The target was a DUF4232 domain-containing protein from Amycolatopsis, and the starting design was a 64-residue minibinder made of three helices. Effects on binding given here are estimates drawn from modeled structures, and no experiment has tested them.

Target sequence: MKGSSIRWQVPAGIALLTAAAVSGPGTAEATTPERVARCSTDSLSVSLGPGEGAAGHFYVPVLFTNDGQAACRIGGHPDVAYFAGADRHQVGDAAARLPEPTPTVVLRTGQTATAWLDQVNVDNYDPVACAPTPVSGLRVYPPGDTVPVLLTEPNARGCARHMDGQYQLTIRAVRR

Starting design: GNLTPDDEKMYLIDLWLAELREKINPDDPEELRIYRQLKAAKRKYDSTGDPEKVLAEFERIIAQ

Predicted structure:
């Protein structure tokens, strides 16, 4: 690519990469939300940050980063479910939305909003009720979006069966 | 693990994109544009999970 200091090279055979993909702390310097367009799917990057395990749960941040050249606004709950198989089918129940305020967040270029995902370890459930099943990862719709991003998650399992009154996944609204 | 070989390749593509994001200059509109095209190409094939088509599209985008 002309004029770039970066070497644009496609990884040959998916070469071994050590990615320290740690988002730095973002500071939102915002214009008013009413003057800023909604973040488009083409301008958002969706990724998973480092998670934390506790008491049979794994809490993982779902990160929404503005890679557009203009500030944009985002708010609400993403839609999240496990997926598996070559047909990318949903495994089990989609994430329940935590009932909470859903503030609008303005993101400048490079800034990130976070929605925390609570993944219950499927071994917490009766295996007949859950039918624990390996999954390939998470299918994520940014809030109010109809186009998903599929994020691979190694070593994940979901419950293939519907379980009344139990939530294998719970998702928080985006925030700074 | 629990990943097919194609799932592993899609995972490595995502890691590569994340690493690339750290290297681009976000104030350079050309680098940001190319990065966004690469993301869109990967996202286009999420539903089929076809890493070879993603990599072919990456080659086409970078070559232009």
């Amino acid at each position: 690519m002309k004029g770039s200091s970066i070497r644009w090279q496609v990884p040959a055979g998916i070469a071994l990469l050590t990615a320290a993909a740690v988002s730095g702390p973002g500071t939102a310097e915002a214009t008013t939300p009413e003057r800023v367009a909604r973040c488009s799917t083409d301008s958002l990057s969706v990724s998973l940050g480092p998670g934390e395990g506790a008491a049979g749960h794994f809490y993982v941040p779902v990160l929404f980063t503005n890679d557009g050249q203009a500030a944009c606004r985002i708010g609400g709950h993403p839609d999240v479910a496990y997926f598996a198989g070559a047909d990318r089918h949903q495994v089990g129940d989609a994430a329940a939305r935590l009932p909470e305020p859903t503030p609008t967040v303005v993101l400048r270029t490079g800034q990130t909003a976070t929605a925390w995902l609570d993944q219950v370890n499927v071994d917490n459930y009766d295996p007949v009720a859950c039918a624990p099943t390996p999954v390939s990862g998470l299918r994520v719709y940014p809030p109010g979006d109809t186009v998903p991003v599929l994020l691979t998650e190694p070593n994940a399992r979901g419950c293939a069966r519907h379980m009344d009154g139990q939530y294998q996944l719970t998702i928080r609204a985006v925030r700074r | 693990g629990n990943l097919t070989p194609d799932d592993e390749k899609m995972y490595l593509i995502d890691l590569w994109l994340a690493e690339l994001r750290e290297k681009i200059n976000p104030d350079d509109p050309e680098e940001l544009r190319i990065y966004r095209q690469l993301k869109a190409a990967k996202r286009k094939y999420d539903s089929t999970g076809d890493p070879e088509k993603v990599l072919a599209e990456f080659e086409r985008i970078i070559a232009q």

In the starting model, helix 1 of the binder ran between two parts of the target. Near its beginning, binder Y11 and the preceding loop residue L3 lay against target T152 and P154, and binder D7 formed a salt bridge with target R88. Farther along, binder L12, W16 and L20 met the target's N-terminal segment, including I6, W8, P11 and I14. Helix 2 crossed a more polar area, where binder K39 and R21 (the latter from helix 1) formed salt bridges with target D67, and the side chains of binder K42 and R43 hydrogen-bonded to target backbone. Helix 3 added contacts to target W8, V10 and I14. Each variant below was compared with the parent, meaning the best design up to that point.

## Variant 1: I62Y

The substitution replaced I62, on helix 3 of the binder, with tyrosine. In the parent, this isoleucine packed against target W8, a large aromatic residue in the N-terminal segment. The variant was predicted to be harmful, and the starting design remained the parent. The model gave no reliable placement for Y62, so its contacts cannot be described. Tyrosine is bulkier than isoleucine and carries a polar hydroxyl, and either feature may have suited this greasy contact poorly.

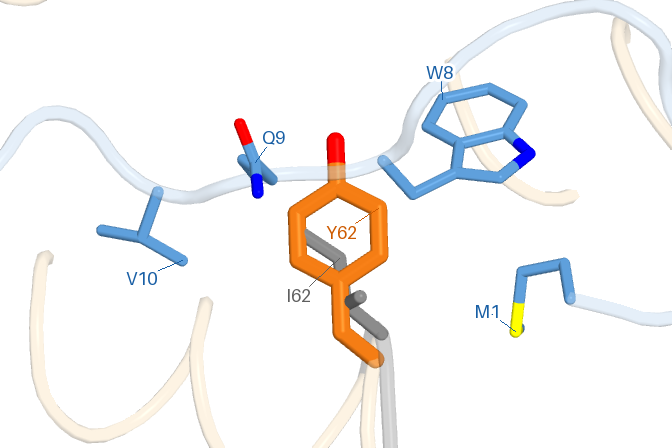
Close-up of I62Y laid onto the earlier design's pose, with the old side chain in gray, the new one in orange and target residues M1, W8, Q9 and V10 in blue. Each close-up shows one of several predicted models, with close polar atoms joined by dashes; only those that persist from model to model count as bonds in the text.

## Variant 2: Y35F

Y35 sat on helix 2 of the binder and packed against target D67. The substitution to phenylalanine kept the aromatic ring and removed only the hydroxyl. A large predicted gain followed, and Y35F became the new parent. F35 still packed against D67. Elsewhere, binder R21 exchanged its salt bridge with target D67 for a hydrogen bond to target S47, while binder I24 and P29 gained packing on target W8 and Q69. Binder R43 lost a hydrogen bond to the backbone of V147. The tyrosine hydroxyl had no evident hydrogen-bond partner on the target, so losing it probably cost little, though that alone does not explain so large a gain.

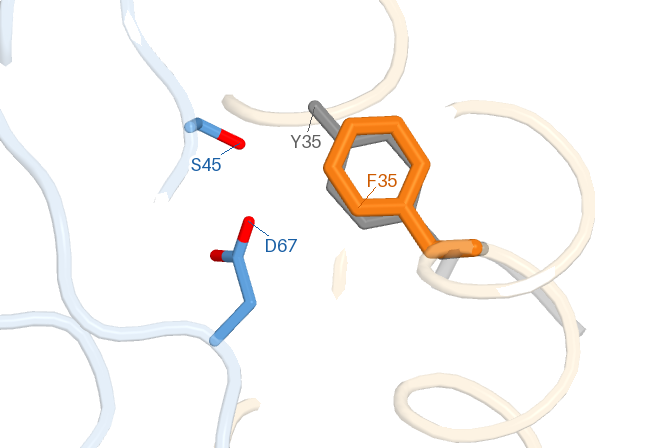
Close-up of Y35F beside target residues S45 and D67.

## Variant 3: L3V

L3, in the loop before helix 1 of the binder, packed against target S136, T152 and P154. The substitution to valine kept a hydrophobic side chain but shortened it. The variant was expected to be a much weaker binder, and the parent was kept. V3 packed instead against target P134 and V135, and neighboring binder N2 lost its packing on N155 and its hydrogen bonds to the backbone of V135 and N155. Binder R21 regained its salt bridge with target D67, which evidently did not compensate. Valine was probably too short to hold the leucine's position.

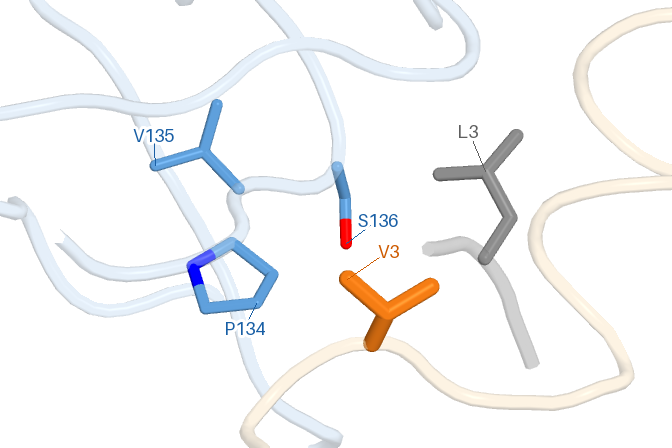
Close-up of L3V, with the old binder laid onto the new pose, near target residues P134, V135 and S136.

## Variant 4: R43E and G49T

Two substitutions were made together. R43, on helix 2 of the binder, packed against target T41 and V149 and formed a salt bridge with target D42; glutamate reversed its charge. G49, in the loop before helix 3, only grazed target R88 and became threonine. Together they were predicted to weaken binding severely, and the parent stood. Neither new side chain was placed reliably. A negative charge facing D42 would be expected to repel it, but the share owed to G49T is unknown.

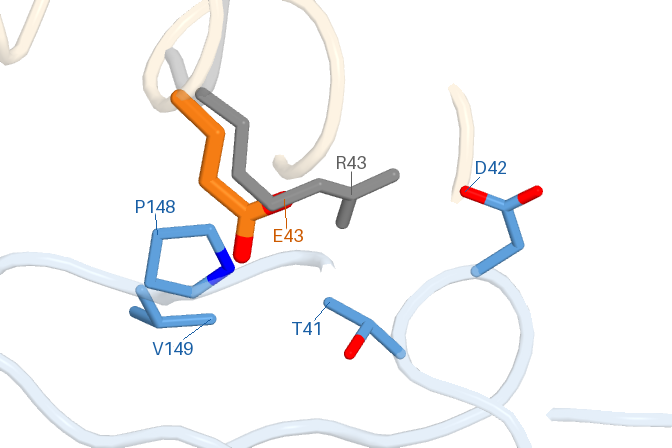
Close-up of R43E laid onto the earlier design's pose, near target residues T41, D42, P148 and V149.

## Variant 5: L32I

L32, on helix 2 of the binder, packed against target D67, Q69 and T109. Isoleucine has the same number of carbons but branches closer to the backbone. The predicted loss was large, and the parent was unchanged. I32 made only slight contact with D67 and Q69 and none with T109, while binder R36 lost its hydrogen bond to the backbone of D67. The likely reason is shape, since the hydrophobic character was the same.

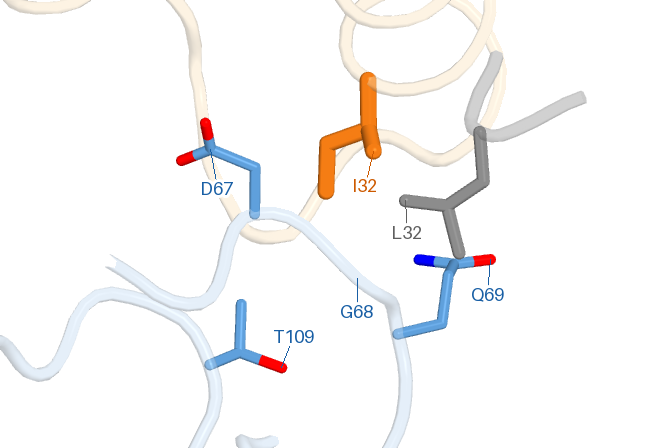
Close-up of L32I near target residues D67, G68, Q69 and T109.

## Variant 6: R36L and L38M

Both substitutions fell on helix 2 of the binder. R36 packed against target D67 and hydrogen-bonded to its backbone; leucine took its place. L38 packed against target W8 and became methionine. The pair was predicted to be very harmful, so the parent was retained. L36 still packed against D67 but could not hydrogen-bond, and M38 stayed against W8. Binder R21 regained a salt bridge with D67 and R43 gained hydrogen bonds to the backbone of V147 and P148, yet binder I24 lost its packing on W8 and P29 its packing on Q69. Losing a positive, hydrogen-bonding side chain beside D67 may have mattered, but the two substitutions cannot be separated.

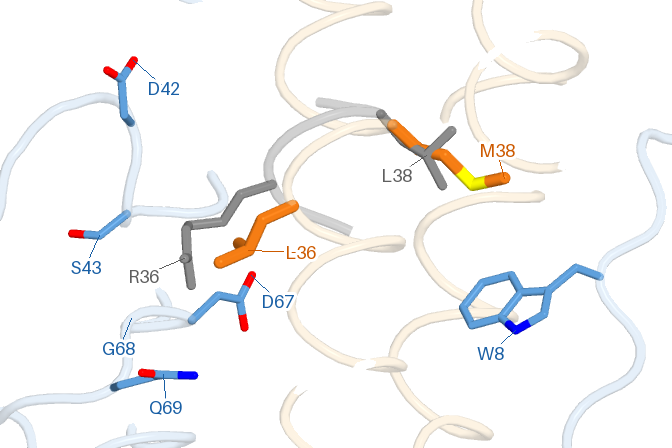
Close-up of R36L and L38M near target residues W8, D42, S43, D67, G68 and Q69.

## Variant 7: M10T and D46I

M10, on helix 1 of the binder, made slight contact with target R88 and T152 and was changed to threonine. D46, in the loop after helix 2, used its own backbone to hydrogen-bond to target R88 and its side chain to hydrogen-bond to the backbone of L150, which it also packed against; it became isoleucine. The double variant was expected to be a far weaker binder, and the parent was not replaced. Neither new residue had a dependable pose. Isoleucine cannot supply the side-chain hydrogen bond that aspartate made, a plausible part of the loss, although M10T may have contributed.

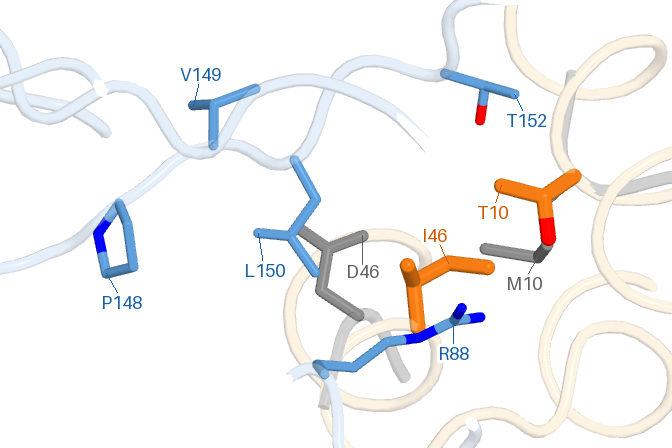
Close-up of M10T and D46I near target residues R88, P148, V149, L150 and T152.

## Variant 8: W16Y

W16, on helix 1 of the binder, packed against target P11 and L17. The substitution to tyrosine gave a smaller aromatic ring with a hydroxyl. It was predicted to strengthen binding, and W16Y joined Y35F in the new parent. Y16 itself held no lasting contact with the target in this model. Binder D14 gained packing on target L151 and a hydrogen bond to T152, while binder K9, P29 and E31 lost packing on I14, Q69 and S4 respectively. These contacts do not clearly explain the gain.

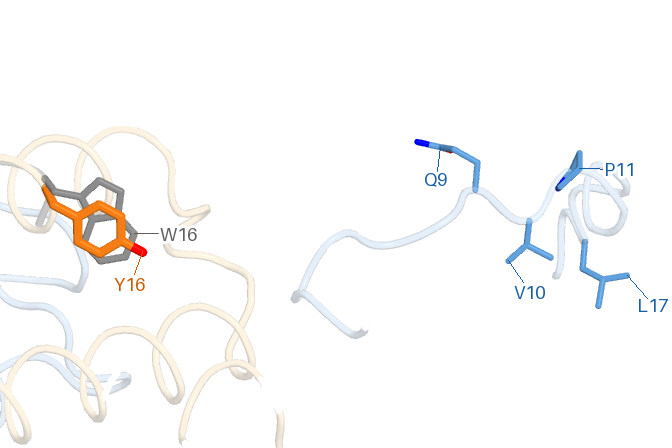
Close-up of W16Y near target residues Q9, V10, P11 and L17.

## Variant 9: E30Q and R43F

E30, near the start of helix 2 of the binder, had no lasting target contact and became glutamine. R43, which packed against target T41 and formed a salt bridge with D42, became phenylalanine. A predicted loss resulted, and the parent was kept. Q30 also stayed free of the target, while F43 packed against V147. Binder P26 gained packing on G110, and R36 gained hydrogen bonds to the backbone of D42 and D67. Loss of the positive charge opposite D42 is the likelier cause, though the pair was not split.

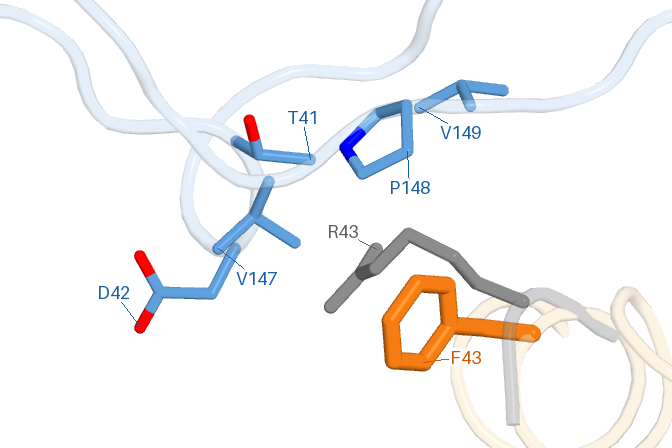
Close-up of R43F near target residues T41, D42, V147, P148 and V149.

## Variant 10: D14S

D14, on helix 1 of the binder, packed against target L151 and hydrogen-bonded to both the backbone and side chain of T152. Serine is shorter and uncharged. The variant was predicted to weaken binding greatly, leaving the parent in place. S14 kept no lasting contact, and a new hydrogen bond from binder R43 to the backbone of T41 did not make up for it. Serine probably could not reach as aspartate did.

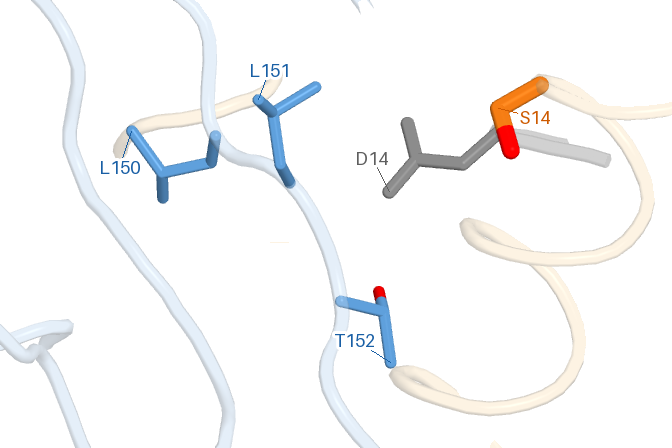
Close-up of D14S near target residues L150, L151 and T152.

## Variant 11: E30P

The substitution placed proline at E30, which had no lasting contact with the target. It was predicted to be harmless, neither gain nor loss, and the parent was not changed. P30 also made no lasting contact, though binder D14 lost its hydrogen bond to the T152 side chain. Proline is often tolerated in the first turn of a helix, which may be why it was accepted here.

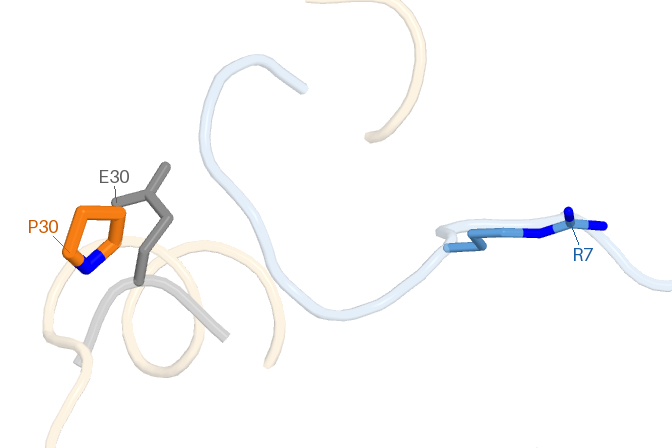
Close-up of E30P near target residue R7.

## Variant 12: Y11H and S47D

Y11, on helix 1 of the binder, packed against target T152 and P154 and became histidine. S47, in the loop after helix 2, made marginal contact with target A86, D87 and R88 and became aspartate. Together they were predicted to be harmless, and the parent was carried on unaltered. H11 kept the packing and hydrogen-bonded to T152 through both its backbone and side chain. D47 remained marginal, touching A86 and R88. Binder I62 gained packing on V10, while L3 lost its packing on T152. Histidine's aromatic ring may have preserved enough of tyrosine's role.

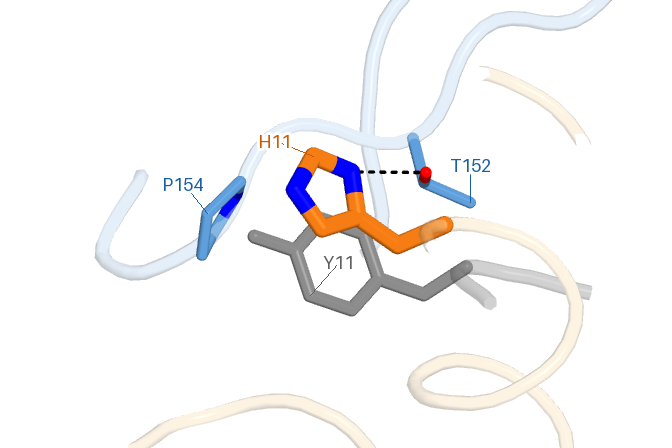
Close-up of Y11H near target residues T152 and P154.

## Variant 13: D28N and K39V

D28, in the loop before helix 2 of the binder, formed a salt bridge with target R7 and became asparagine. K39, on helix 2, formed a salt bridge with target D67, hydrogen-bonded to S45 and the backbone of L44, and packed against S45 and D67; it became valine. The predicted loss was large, and the parent held. N28 had no lasting contact, and V39 only brushed L44 and S45. Both substitutions removed a charge paired with an opposite one on the target, a likely reason for the loss, but their shares cannot be told apart.

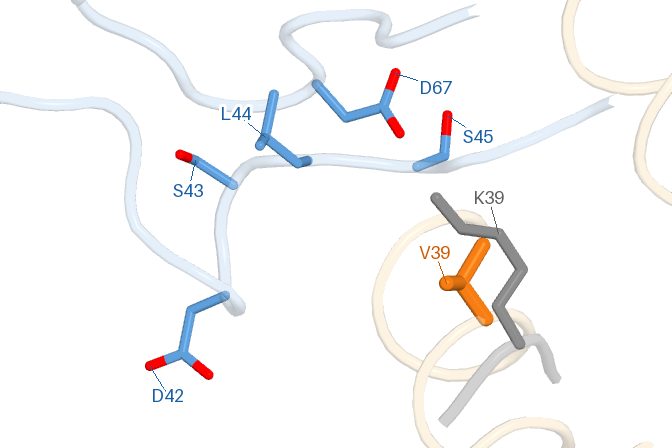
Close-up of K39V near target residues D42, S43, L44, S45 and D67.

## Variant 14: L32V

At L32 of the binder, which in this parent packed against target D67 and T109, the substitution was to valine. The variant was expected to be a much weaker binder, and the parent remained. V32 packed against Q69 instead, and binder R36 and K39 lost their packing on D67. Binder R43 gained hydrogen bonds to the backbone of T41, V147 and P148, without rescuing the prediction. Like isoleucine, valine branches next to the backbone, a shape that seems to fit this site less well than leucine.

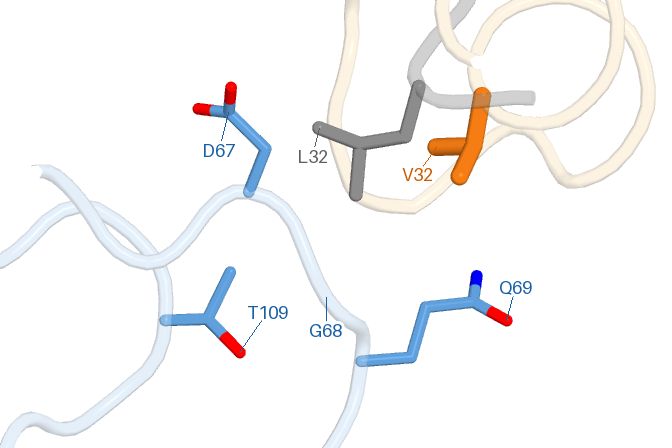
Close-up of L32V near target residues D67, G68, Q69 and T109.

## Variant 15: N2V

N2, in the loop before helix 1 of the binder, hydrogen-bonded through its side chain to the backbone of target V135, N155 and A156, and packed against N155. Valine was substituted. This was predicted to be harmful, and the parent was kept. V2 made no lasting contact. Its side chain cannot hydrogen-bond, which probably accounts for at least part of the loss.

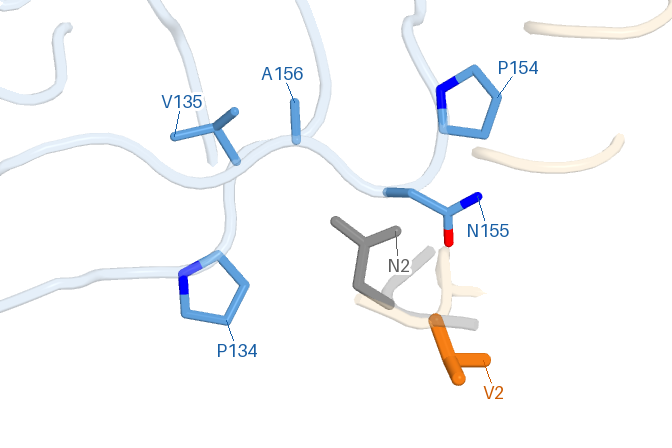
Close-up of N2V near target residues P134, V135, P154, N155 and A156.

## Variant 16: S47G

S47 of the binder, with its marginal contacts to target A86, D87 and R88, became glycine, which has no side chain beyond a hydrogen. The substitution was predicted to be harmless, and the parent was left as it was. G47 made the same marginal contacts, suggesting that the serine side chain contributed little.

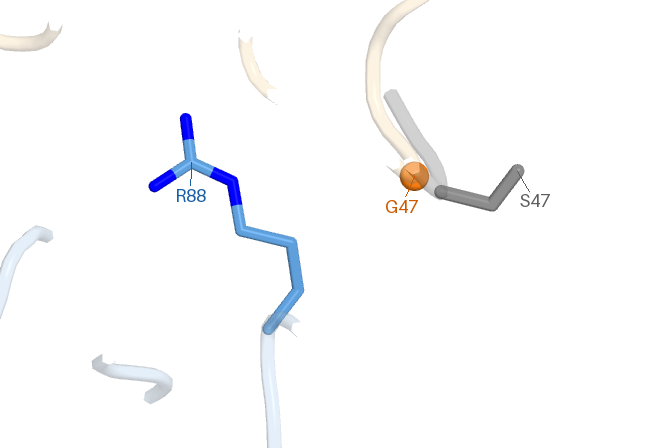
Close-up of S47G near target residue R88.

## Variant 17: L3Y

L3 of the binder, packed against target T152 and P154 in this parent, became tyrosine, a larger and partly polar residue. Binding was predicted to weaken, and the parent was retained. Y3 still packed against both residues, and binder L55 and I62 gained packing on P11 and V10. However, D14 lost its hydrogen bond to the T152 side chain, and the backbone of D46 lost its hydrogen bond to R88. The added bulk may have disturbed these neighbors.

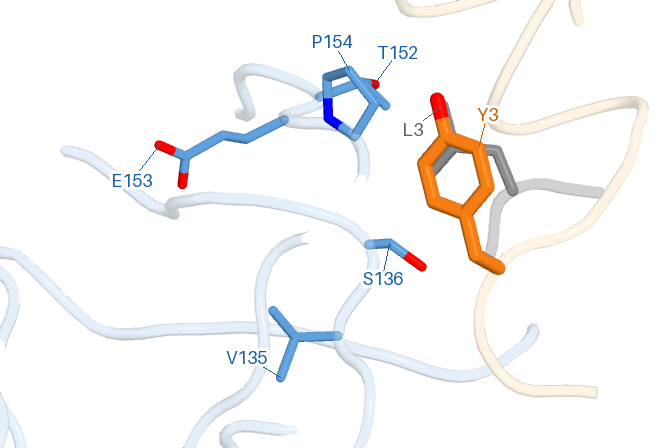
Close-up of L3Y near target residues V135, S136, T152, E153 and P154.

## Variant 18: G1M and R21Q

G1, at the start of the binder, made slight contact with target N155 and became methionine. R21, on helix 1, packed against target T65 and became glutamine, which is polar but uncharged. The pair was predicted to be helpful and became the new parent. The binder's M1 still made only slight contact with N155, and Q21 still packed against T65. Binder F35 gained packing on W8 and S45, and K39 gained a hydrogen bond to the backbone of D42 but lost packing on S45 and D67. D14 lost its hydrogen bond to the T152 side chain. Glutamine may have sufficed because R21 had no salt bridge in this parent, but the gain cannot be assigned to either substitution.

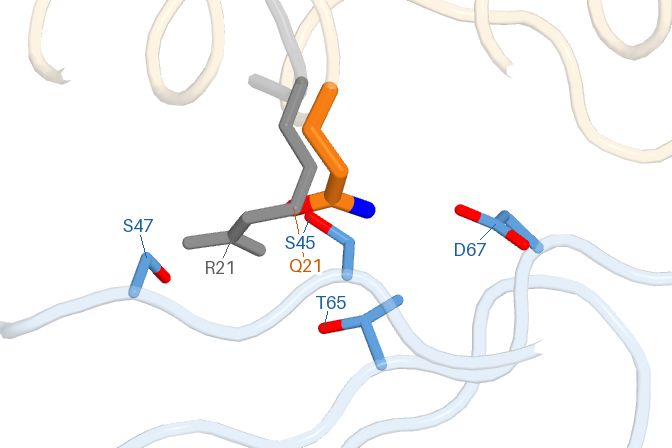
Close-up of R21Q near target residues S45, S47, T65 and D67.

## The best design

The best design overall was this last variant, which combined Y35F, W16Y, G1M and R21Q. It was predicted to bind far more strongly than the starting design.

Final design: MNLTPDDEKMYLIDLYLAELQEKINPDDPEELRIFRQLKAAKRKYDSTGDPEKVLAEFERIIAQ

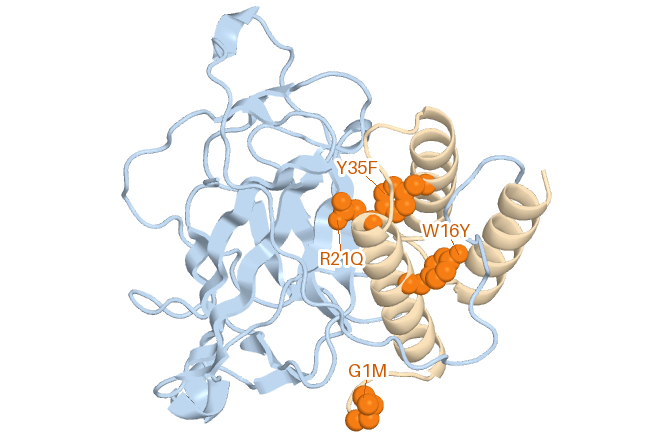
The whole final complex, with the target in pale blue, the binder in pale orange and the side chains that differ from the start shown as orange spheres.

## What this target wants from a binder

The predictions favor a hydrophobic side chain of the right shape at two binder positions. At 32, leucine was preferred to isoleucine and valine beside target D67 and T109. At 3, leucine was preferred to both shorter valine and larger tyrosine against T152 and P154. Position 62 favored isoleucine over tyrosine near W8.

Aromatic positions differed. Phenylalanine was favored over tyrosine at 35, and tyrosine over tryptophan at 16, where the final model placed it against Q9 and P11. Histidine seemed acceptable at 11, though it was tested only alongside S47D.

Charge and hydrogen bonding carried much of the rest. Aspartate at 14 was favored over serine near L151 and T152, and asparagine at 2 over valine. A positive residue at 43, facing D42, is advisable, since both glutamate and phenylalanine accompanied losses, each with a second substitution present. Keeping R36, K39 and D46 is also prudent, with the same reservation. Positions 30 and 47 appeared permissive, so they offer room for other needs. What the predictions advise against is reversing or removing charge opposite D42 and D67, and changing the shape of the leucines at 3 and 32.